Mutations in a minibinder designed against a Rhodobacterales polyketide cyclase family protein

The starting design is a 63-residue minibinder with two helices, directed against a polyketide cyclase/dehydrase/lipid transport protein from Rhodobacterales.

Target sequence: MKTVEIEHDYAVPAERLWALVTDYDALAVVMAGIVSFDGLPEGRTRTGQSFDLMVSLFGKLPPQPYHMEVVLCDDDAMVLRSSEKGAGVKSWEHCLTVTPTAQGSRLTDRIEIDAGWMTPIFARWAKFLYRARHKPRLRILGLDK

Starting design: NDGNEELMPGITRNGLDYALRLLDDVVEAAGSDDAVEKMKKVRAYLDILKKKHKEAMEALAAQ

Modelled complex:
Amino acid sequence: MKTVEIEHDYAVPAERLWALVTDYDALAVVMAGIVSFDGLPEGRTRTGQSFDLMVSLFGKLPPQPYHMEVVLCDDDAMVLRSSEKGAGVKSWEHCLTVTPTAQGSRLTDRIEIDAGWMTPIFARWAKFLYRARHKPRLRILGLDK
Amino acid sequence: NDGNEELMPGITRNGLDYALRLLDDVVEAAGSDDAVEKMKKVRAYLDILKKKHKEAMEALAAQ
Repeated sequence: MKTVEIEHDYAVPAERLWALVTDYDALAVVMAGIVSFDGLPEGRTRTGQSFDLMVSLFGKLPPQPYHMEVVLCDDDAMVLRSSEKGAGVKSWEHCLTVTPTAQGSRLTDRIEIDAGWMTPIFARWAKFLYRARHKPRLRILGLDK
Repeated sequence: NDGNEELMPGITRNGLDYALRLLDDVVEAAGSDDAVEKMKKVRAYLDILKKKHKEAMEALAAQ
């Protein structure tokens, strides 16, 4: 098991960042250049959601089944926890936190990964995947130049 | 540093390191059409490693 932690700052109020990162349509847009989804719910993340979807790397590789459960979505604390599995991963425990900062807000993604002997490969992929979300988020928020 | 060391049955350090190198090629090619072909190489090599691991585990279970 390995833990990956990634932080990104955005020059918007925490509430605006939280609304973005808890929106399934926004997730699909943010990931579109790397991962496409078939079967995401509409609307916002909510505690207790449990669903299966198909994920396709770069929108062109064969789709693979993936399972997501929203363990906690706490709008007051701005904490989202999910338990995920599939596409070669035994366990992908994701904790997403939004916190206010002096210049706006901070998104923290903490991921605990178990993929057996493949864990180092998926940890390297996770670092890339979560860092790749930053620039599309900047565009959606109107912060890119 | 022994790259032939088995980290898991059928999986050597060299094998894992090569898979990580192939993945780094995908990351470097991100945003281009080349990333798809490089990811196909990652998947193909992981399938080879999965087969080696499975066969080694079956051999151990037969003992």

The binder's first helix lies along a target helix bearing Ile121, Arg124, Trp125 and Phe128, and its Asp24 forms a salt bridge with that arginine. Its second helix crosses the target's Leu57, Phe58, Lys60 and Leu61, while binder Arg43 hydrogen-bonds to target Gln64. The far end of the second helix joins the binder's N-terminal loop in surrounding target Trp117.

All structures and binding outcomes here are computational predictions, not measurements. Each mutant is made from, and compared with, the best design so far, called the working design. Mutations always refer to the binder.

Mutant 1. V27Y replaces a valine in the first helix that rests against target Phe128. The predicted result is that binding deteriorates, and the valine stays. Tyr27 still meets Phe128 but finds no further partner. Its hydroxyl may be poorly suited to these largely nonpolar surroundings, although the contacts do not establish this.

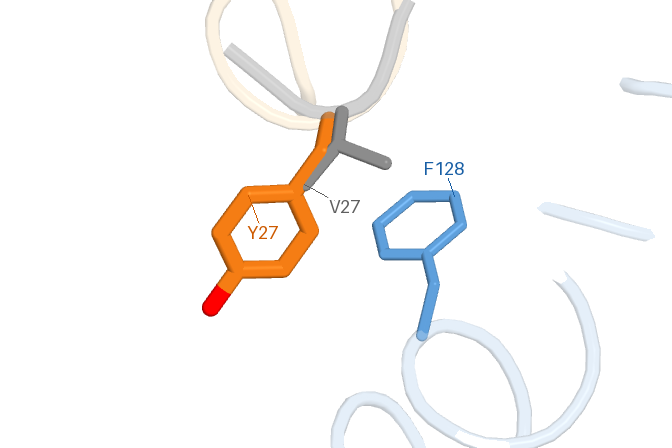
V27Y beside target Phe128, with the old side chain in gray, the new one in orange and target residues in blue. In every panel, a dashed line is a polar contact in that particular model; only those that persist from model to model count as bonds in the text.

Mutant 2. I11M alters a loop residue that touches target Trp117. Against the working design, this mutant loses on predicted affinity and is set aside. Met11 still reaches the tryptophan, but binder Arg43 loses its hydrogen bond to target Gln64, and binder Lys50 leaves target Met118. The branched isoleucine may steady the loop better than a flexible methionine.

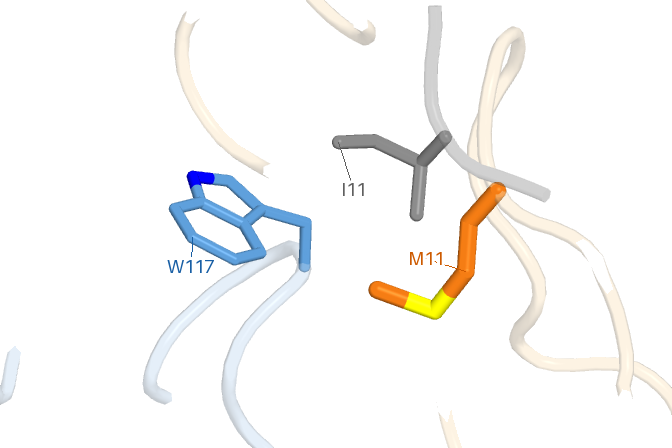
I11M beside target Trp117.

Mutant 3. M39V/L49W changes two residues of the second helix: Met39, which spans target Leu57, Phe58, Leu61 and Trp125, and Leu49, which touches target Trp117. The model estimates that the pair diminishes binding, so neither is kept. Val39 retains only Phe58, while Trp49 touches Trp117 and adds target Ile121. The binder shifts, with its Val26 moving from target Phe58 to Phe128 and its Leu23 leaving Trp125. Valine is probably too short to replace methionine here, though the bulky tryptophan may also contribute.

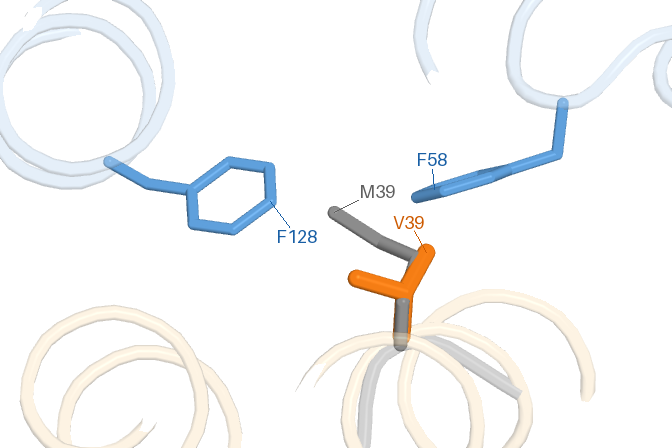
M39V with target Phe58 and Phe128, the old binder superimposed on the new pose.

Mutant 4. V27F/A30V enlarges a first-helix residue and a nearby loop residue, both of which contact target Phe128. The prediction is that binding improves, and this mutant becomes the working design. Phe27 extends to target Arg124 and Trp125 as well as Phe128, and Val30 adds target Ile34 and Phe58. The broader hydrophobic cover apparently outweighs the loss of the hydrogen bond from binder Arg43 to target Gln64. This comparison cannot divide the credit between the mutations.

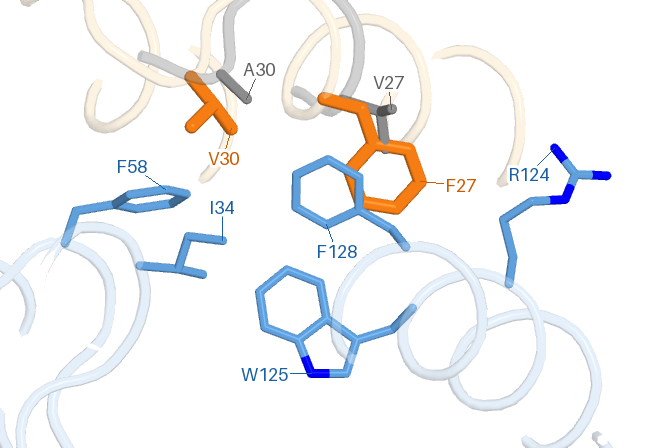
V27F/A30V among target Ile34, Phe58, Arg124, Trp125 and Phe128.

Mutant 5. K40H/K50P replaces two lysines in the second helix, which touch target Leu61 and Trp117 respectively. The mutant loses heavily to the working design on predicted affinity and is discarded. Both new residues keep those partners, but binder Met39 parts from target Trp125 and binder Arg43 from Leu61. Proline lacks the amide hydrogen needed for helical hydrogen bonding, so a distorted helix is a likely cause, though His40 is not tested alone.

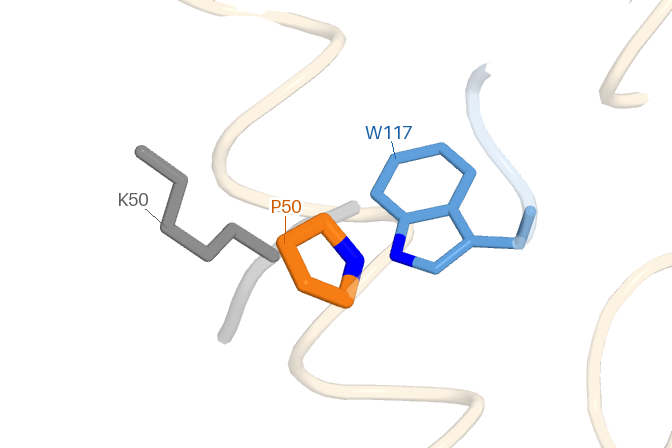
K50P beside target Trp117.

Mutant 6. L16A/A19L moves bulk along the first helix, where Leu16 lies against target Pro120 and Ile121, and Ala19 only grazes Ile121. By the model's estimate, binding is greatly diminished, and the pair is dropped. Ala16 has no lasting contact with the target, whereas Leu19 engages Ile121. Binder Leu46 gains target Met118, but binder Leu23 and Met39 both lose target Trp125. The larger residue at 19 may prop the helices away from the surface without filling the space left at 16.

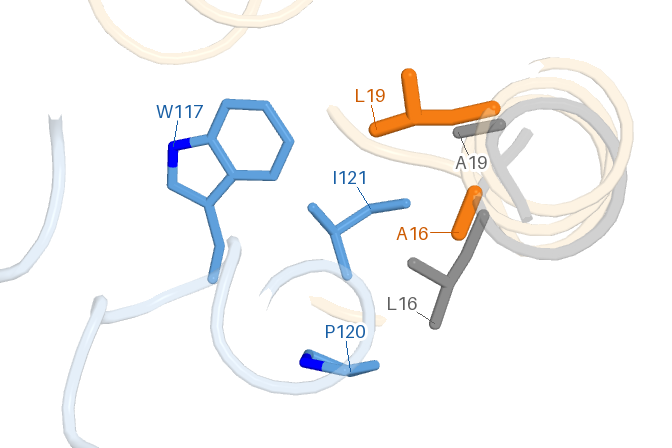
L16A/A19L near target Trp117, Pro120 and Ile121.

Mutant 7. I11F/M39Q changes the loop isoleucine beside target Trp117 and the methionine that spans target Leu57, Phe58, Leu61 and Trp125. Predicted binding deteriorates sharply, and the working design stands. The model cannot place this mutant reliably, so its contacts are unknown. Glutamine approaches methionine in length, but its polar amide would probably be costly to bury in this hydrophobic patch. The larger ring at 11 could also disturb the loop.

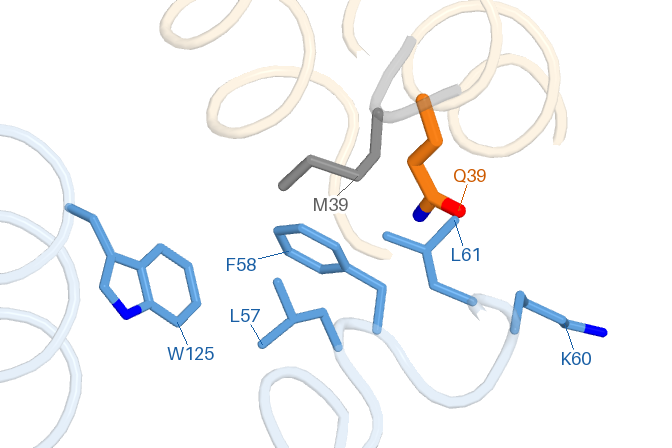
M39Q among target Leu57, Phe58, Lys60, Leu61 and Trp125.

Mutant 8. L23D/R43G alters both helices. Leu23 sits against target Ile121, Arg124 and Trp125, and Arg43 against target Leu61. Compared with the working design, the mutant falls far behind on predicted affinity and is not retained. No dependable binding arrangement emerges. Aspartate would put a charge on a mostly nonpolar face, while glycine removes a side chain and tends to destabilize helices. Either could account for the loss.

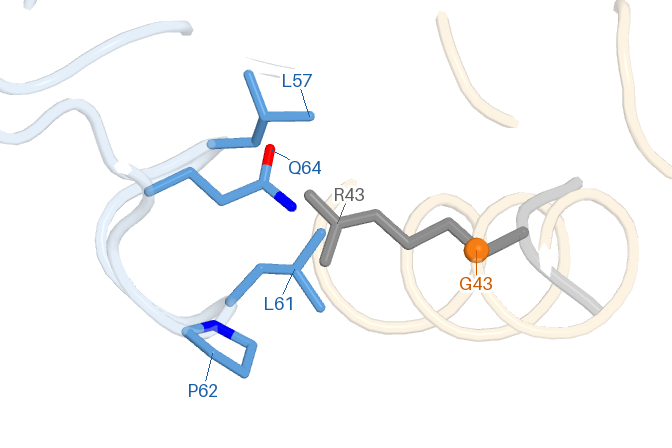
R43G near target Leu57, Leu61, Pro62 and Gln64, with the mutant superimposed on the earlier design's pose.

Mutant 9. G15D introduces a charge at a first-helix position that makes no consistent contact with the target. The model estimates that binding is essentially unchanged, and the glycine is kept. Asp15 also stays clear of the target, which probably explains why the charge is tolerated.

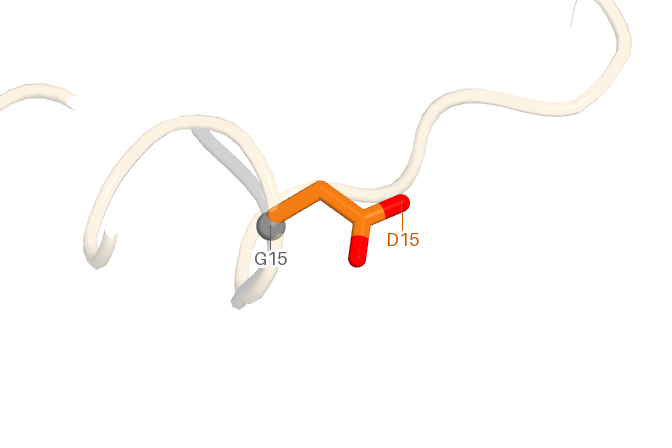
G15D, with no target residue close enough to be drawn.

Mutant 10. A44K lengthens a second-helix residue that lies off the interface. In the prediction, binding holds about steady, so the working design is unchanged. Lys44 finds no target partner and presumably faces solvent. Binder Met39 loses its contact with target Trp125, which suggests that this particular contact can lapse at little cost.

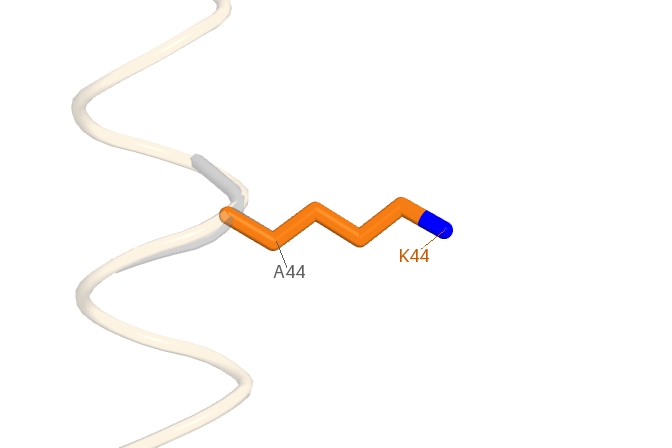
A44K, with no target residue near enough to be shown.

Mutant 11. L20D/F27V changes two first-helix residues: Leu20, which contacts target Ile121 and Arg124, and Phe27, which covers target Arg124, Trp125 and Phe128. The mutant loses by a wide margin on predicted affinity and is rejected. Its position on the target is too uncertain to describe. Valine at 27 was compatible with a bound arrangement in the starting design, so suspicion falls mainly on Asp20. Any attraction to Arg124 may fail to repay burying a charge beside Ile121, and the smaller residue at 27 may add to the loss.

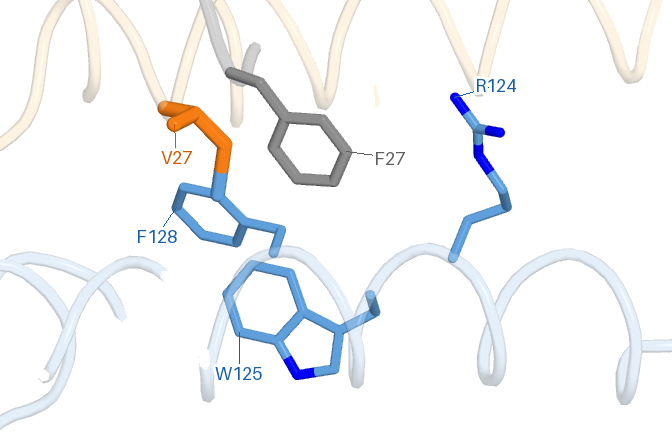
F27V beside target Arg124, Trp125 and Phe128.

Mutant 12. L16D/M39F replaces the leucine at target Pro120 and Ile121, together with the methionine at target Leu57, Phe58, Leu61 and Trp125. The model estimates much weaker binding, and neither mutation is carried forward. Asp16 touches only Pro120. Phe39 keeps the methionine's partners except Trp125, and binder Arg43 loses Leu61. A carboxylate is probably a poor substitute for leucine beside Ile121, and a rigid ring may fit less well at 39, but the effects cannot be separated.

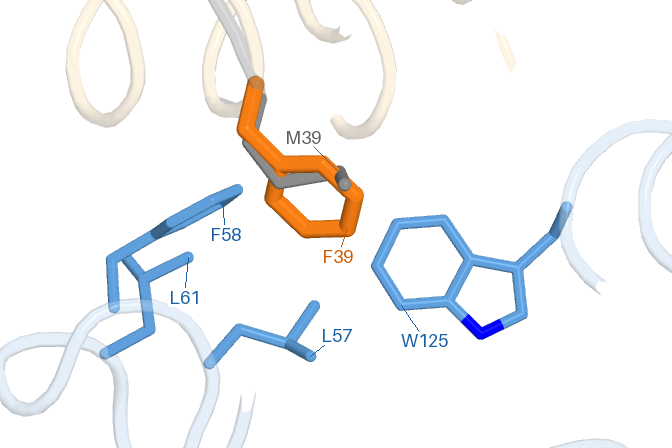
M39F among target Leu57, Phe58, Leu61 and Trp125.

Mutant 13. V26R/R43K changes Val26 in the first helix, which touches target Phe58, and Arg43 in the second, which touches target Leu61. The predicted outcome is a severe deterioration in binding, and both are discarded. The model again finds no trustworthy placement. Lysine preserves the charge at 43, so the likelier cause is the long, charged arginine replacing a compact hydrophobic residue against Phe58.

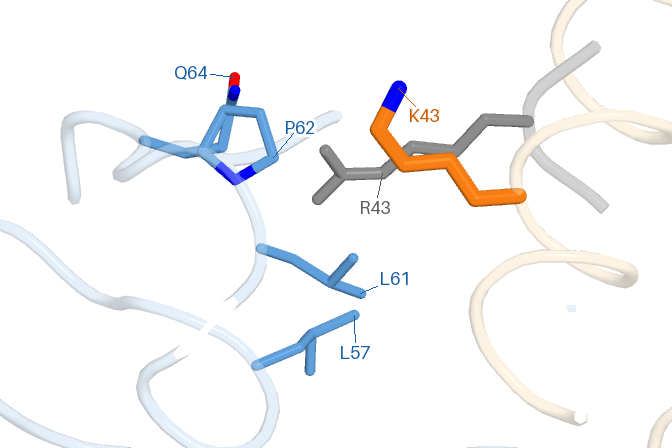
R43K near target Leu57, Leu61, Pro62 and Gln64.

Mutant 14. L16I/K50Y alters the leucine against target Pro120 and Ile121 and the lysine against target Trp117. The mutant roughly ties with the working design on predicted affinity and does not replace it. Ile16 keeps both partners, while Tyr50 only brushes Trp117. Unless the mutations offset each other, position 16 accepts a similar hydrophobic side chain, and the loss in mutant 5 is unlikely to reflect a need for lysine at 50.

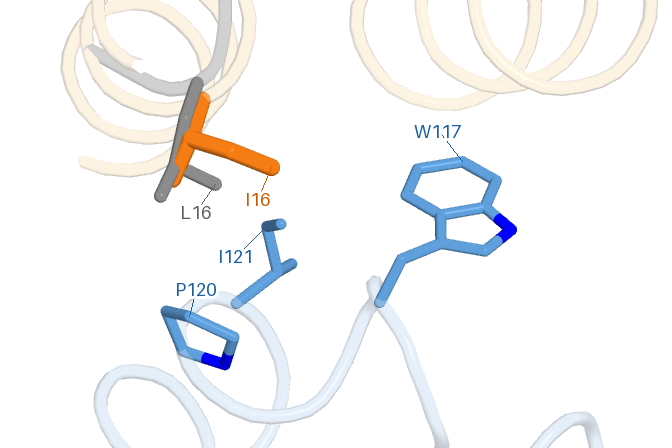
L16I near target Trp117, Pro120 and Ile121.

Mutant 15. L49M replaces a second-helix leucine that borders target Trp117. The model estimates little change in binding, and the leucine remains. Met49 makes the same contact, suggesting that either medium-sized nonpolar side chain can cover this part of the tryptophan.

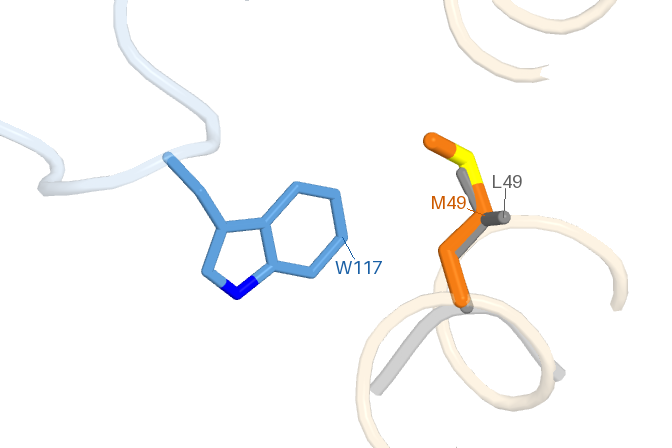
L49M beside target Trp117.

Mutant 16. F27L removes the ring that lies across target Arg124, Trp125 and Phe128. Binding is predicted to hold roughly steady, and the phenylalanine is retained. Leu27 gives up Arg124 but keeps Trp125 and Phe128. With Val30 present, an aromatic ring therefore seems unnecessary. Reaching Trp125, which neither valine nor tyrosine did at this position, may matter more.

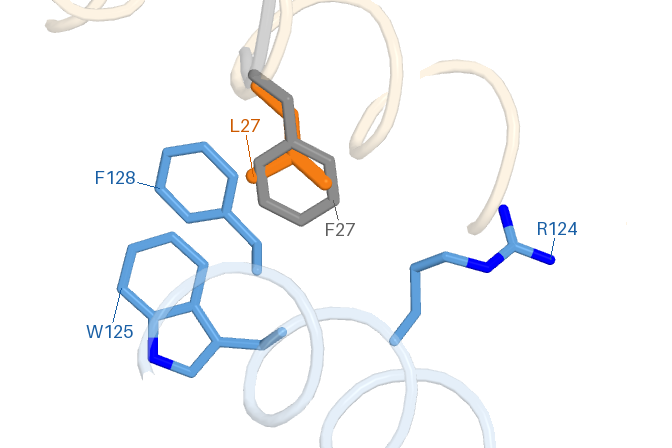
F27L beside target Arg124, Trp125 and Phe128.

Mutant 17. M8Y changes an N-terminal loop methionine that contacts target Trp117. Against the working design, the mutant wins on predicted affinity and takes its place. Tyr8 has the same partner, so the contacts alone do not explain the gain. A flat, rigid ring may fit against the tryptophan better than a flexible chain does.

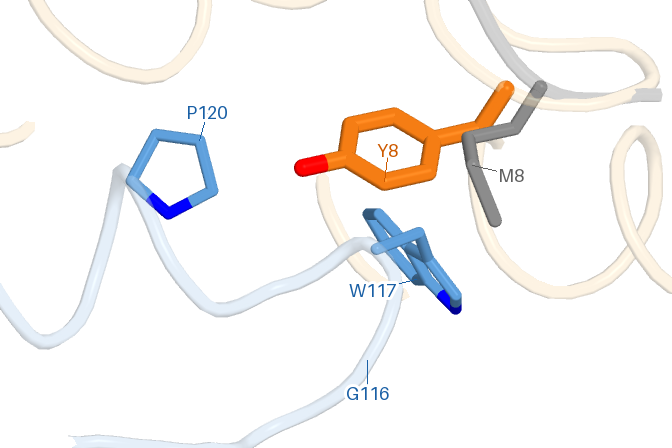
M8Y near target Gly116, Trp117 and Pro120.

The best design overall is mutant 17, which carries M8Y/V27F/A30V. It is predicted to bind far better than the starting design, and its interface is modelled with confidence.

Final design: NDGNEELYPGITRNGLDYALRLLDDVFEAVGSDDAVEKMKKVRAYLDILKKKHKEAMEALAAQ

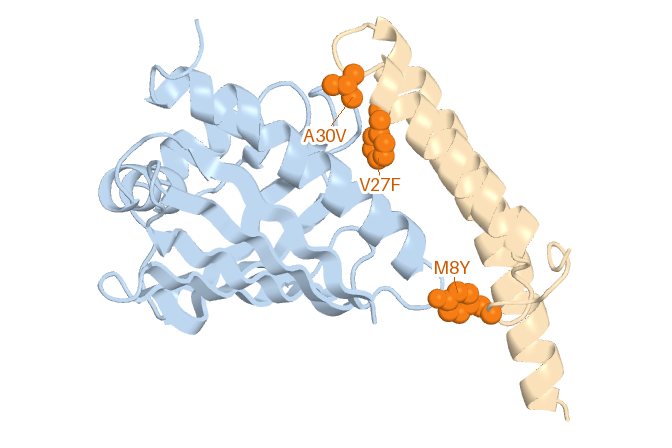
The final complex, with the target in pale blue, the binder in pale orange and the side chains that differ from the start as orange spheres.

For this target, the predictions favor hydrophobic cover over three neighbouring regions. Around target Trp117, they favor tyrosine at binder position 8, isoleucine at 11 and leucine or methionine at 49, with Leu46, Lys50 and His53 completing the enclosure. Along the target helix from Ile121 to Phe128, they favor leucines at binder positions 20 and 23 and phenylalanine or leucine at 27, with valine at 30 bridging to target Ile34 and Phe58. Leucine or isoleucine suits position 16, although that contact is not evident in the final complex. Binder Asp24 keeps its salt bridge to target Arg124, but its contribution is untested.

Over the target stretch from Leu57 to Leu61, the predictions favor retaining binder Val26 and Met39, supported by Ala35, Val36, Lys40 and Arg43. Every mutant that replaces Met39 fares worse, though each carries a second mutation. With the same reservation, the predictions argue against charges at binder positions 16, 20, 23 and 26, against moving bulk from 16 to 19, and against proline or glycine within the second helix. Charge is tolerated at 15 and 44, away from the target, but brings no predicted gain.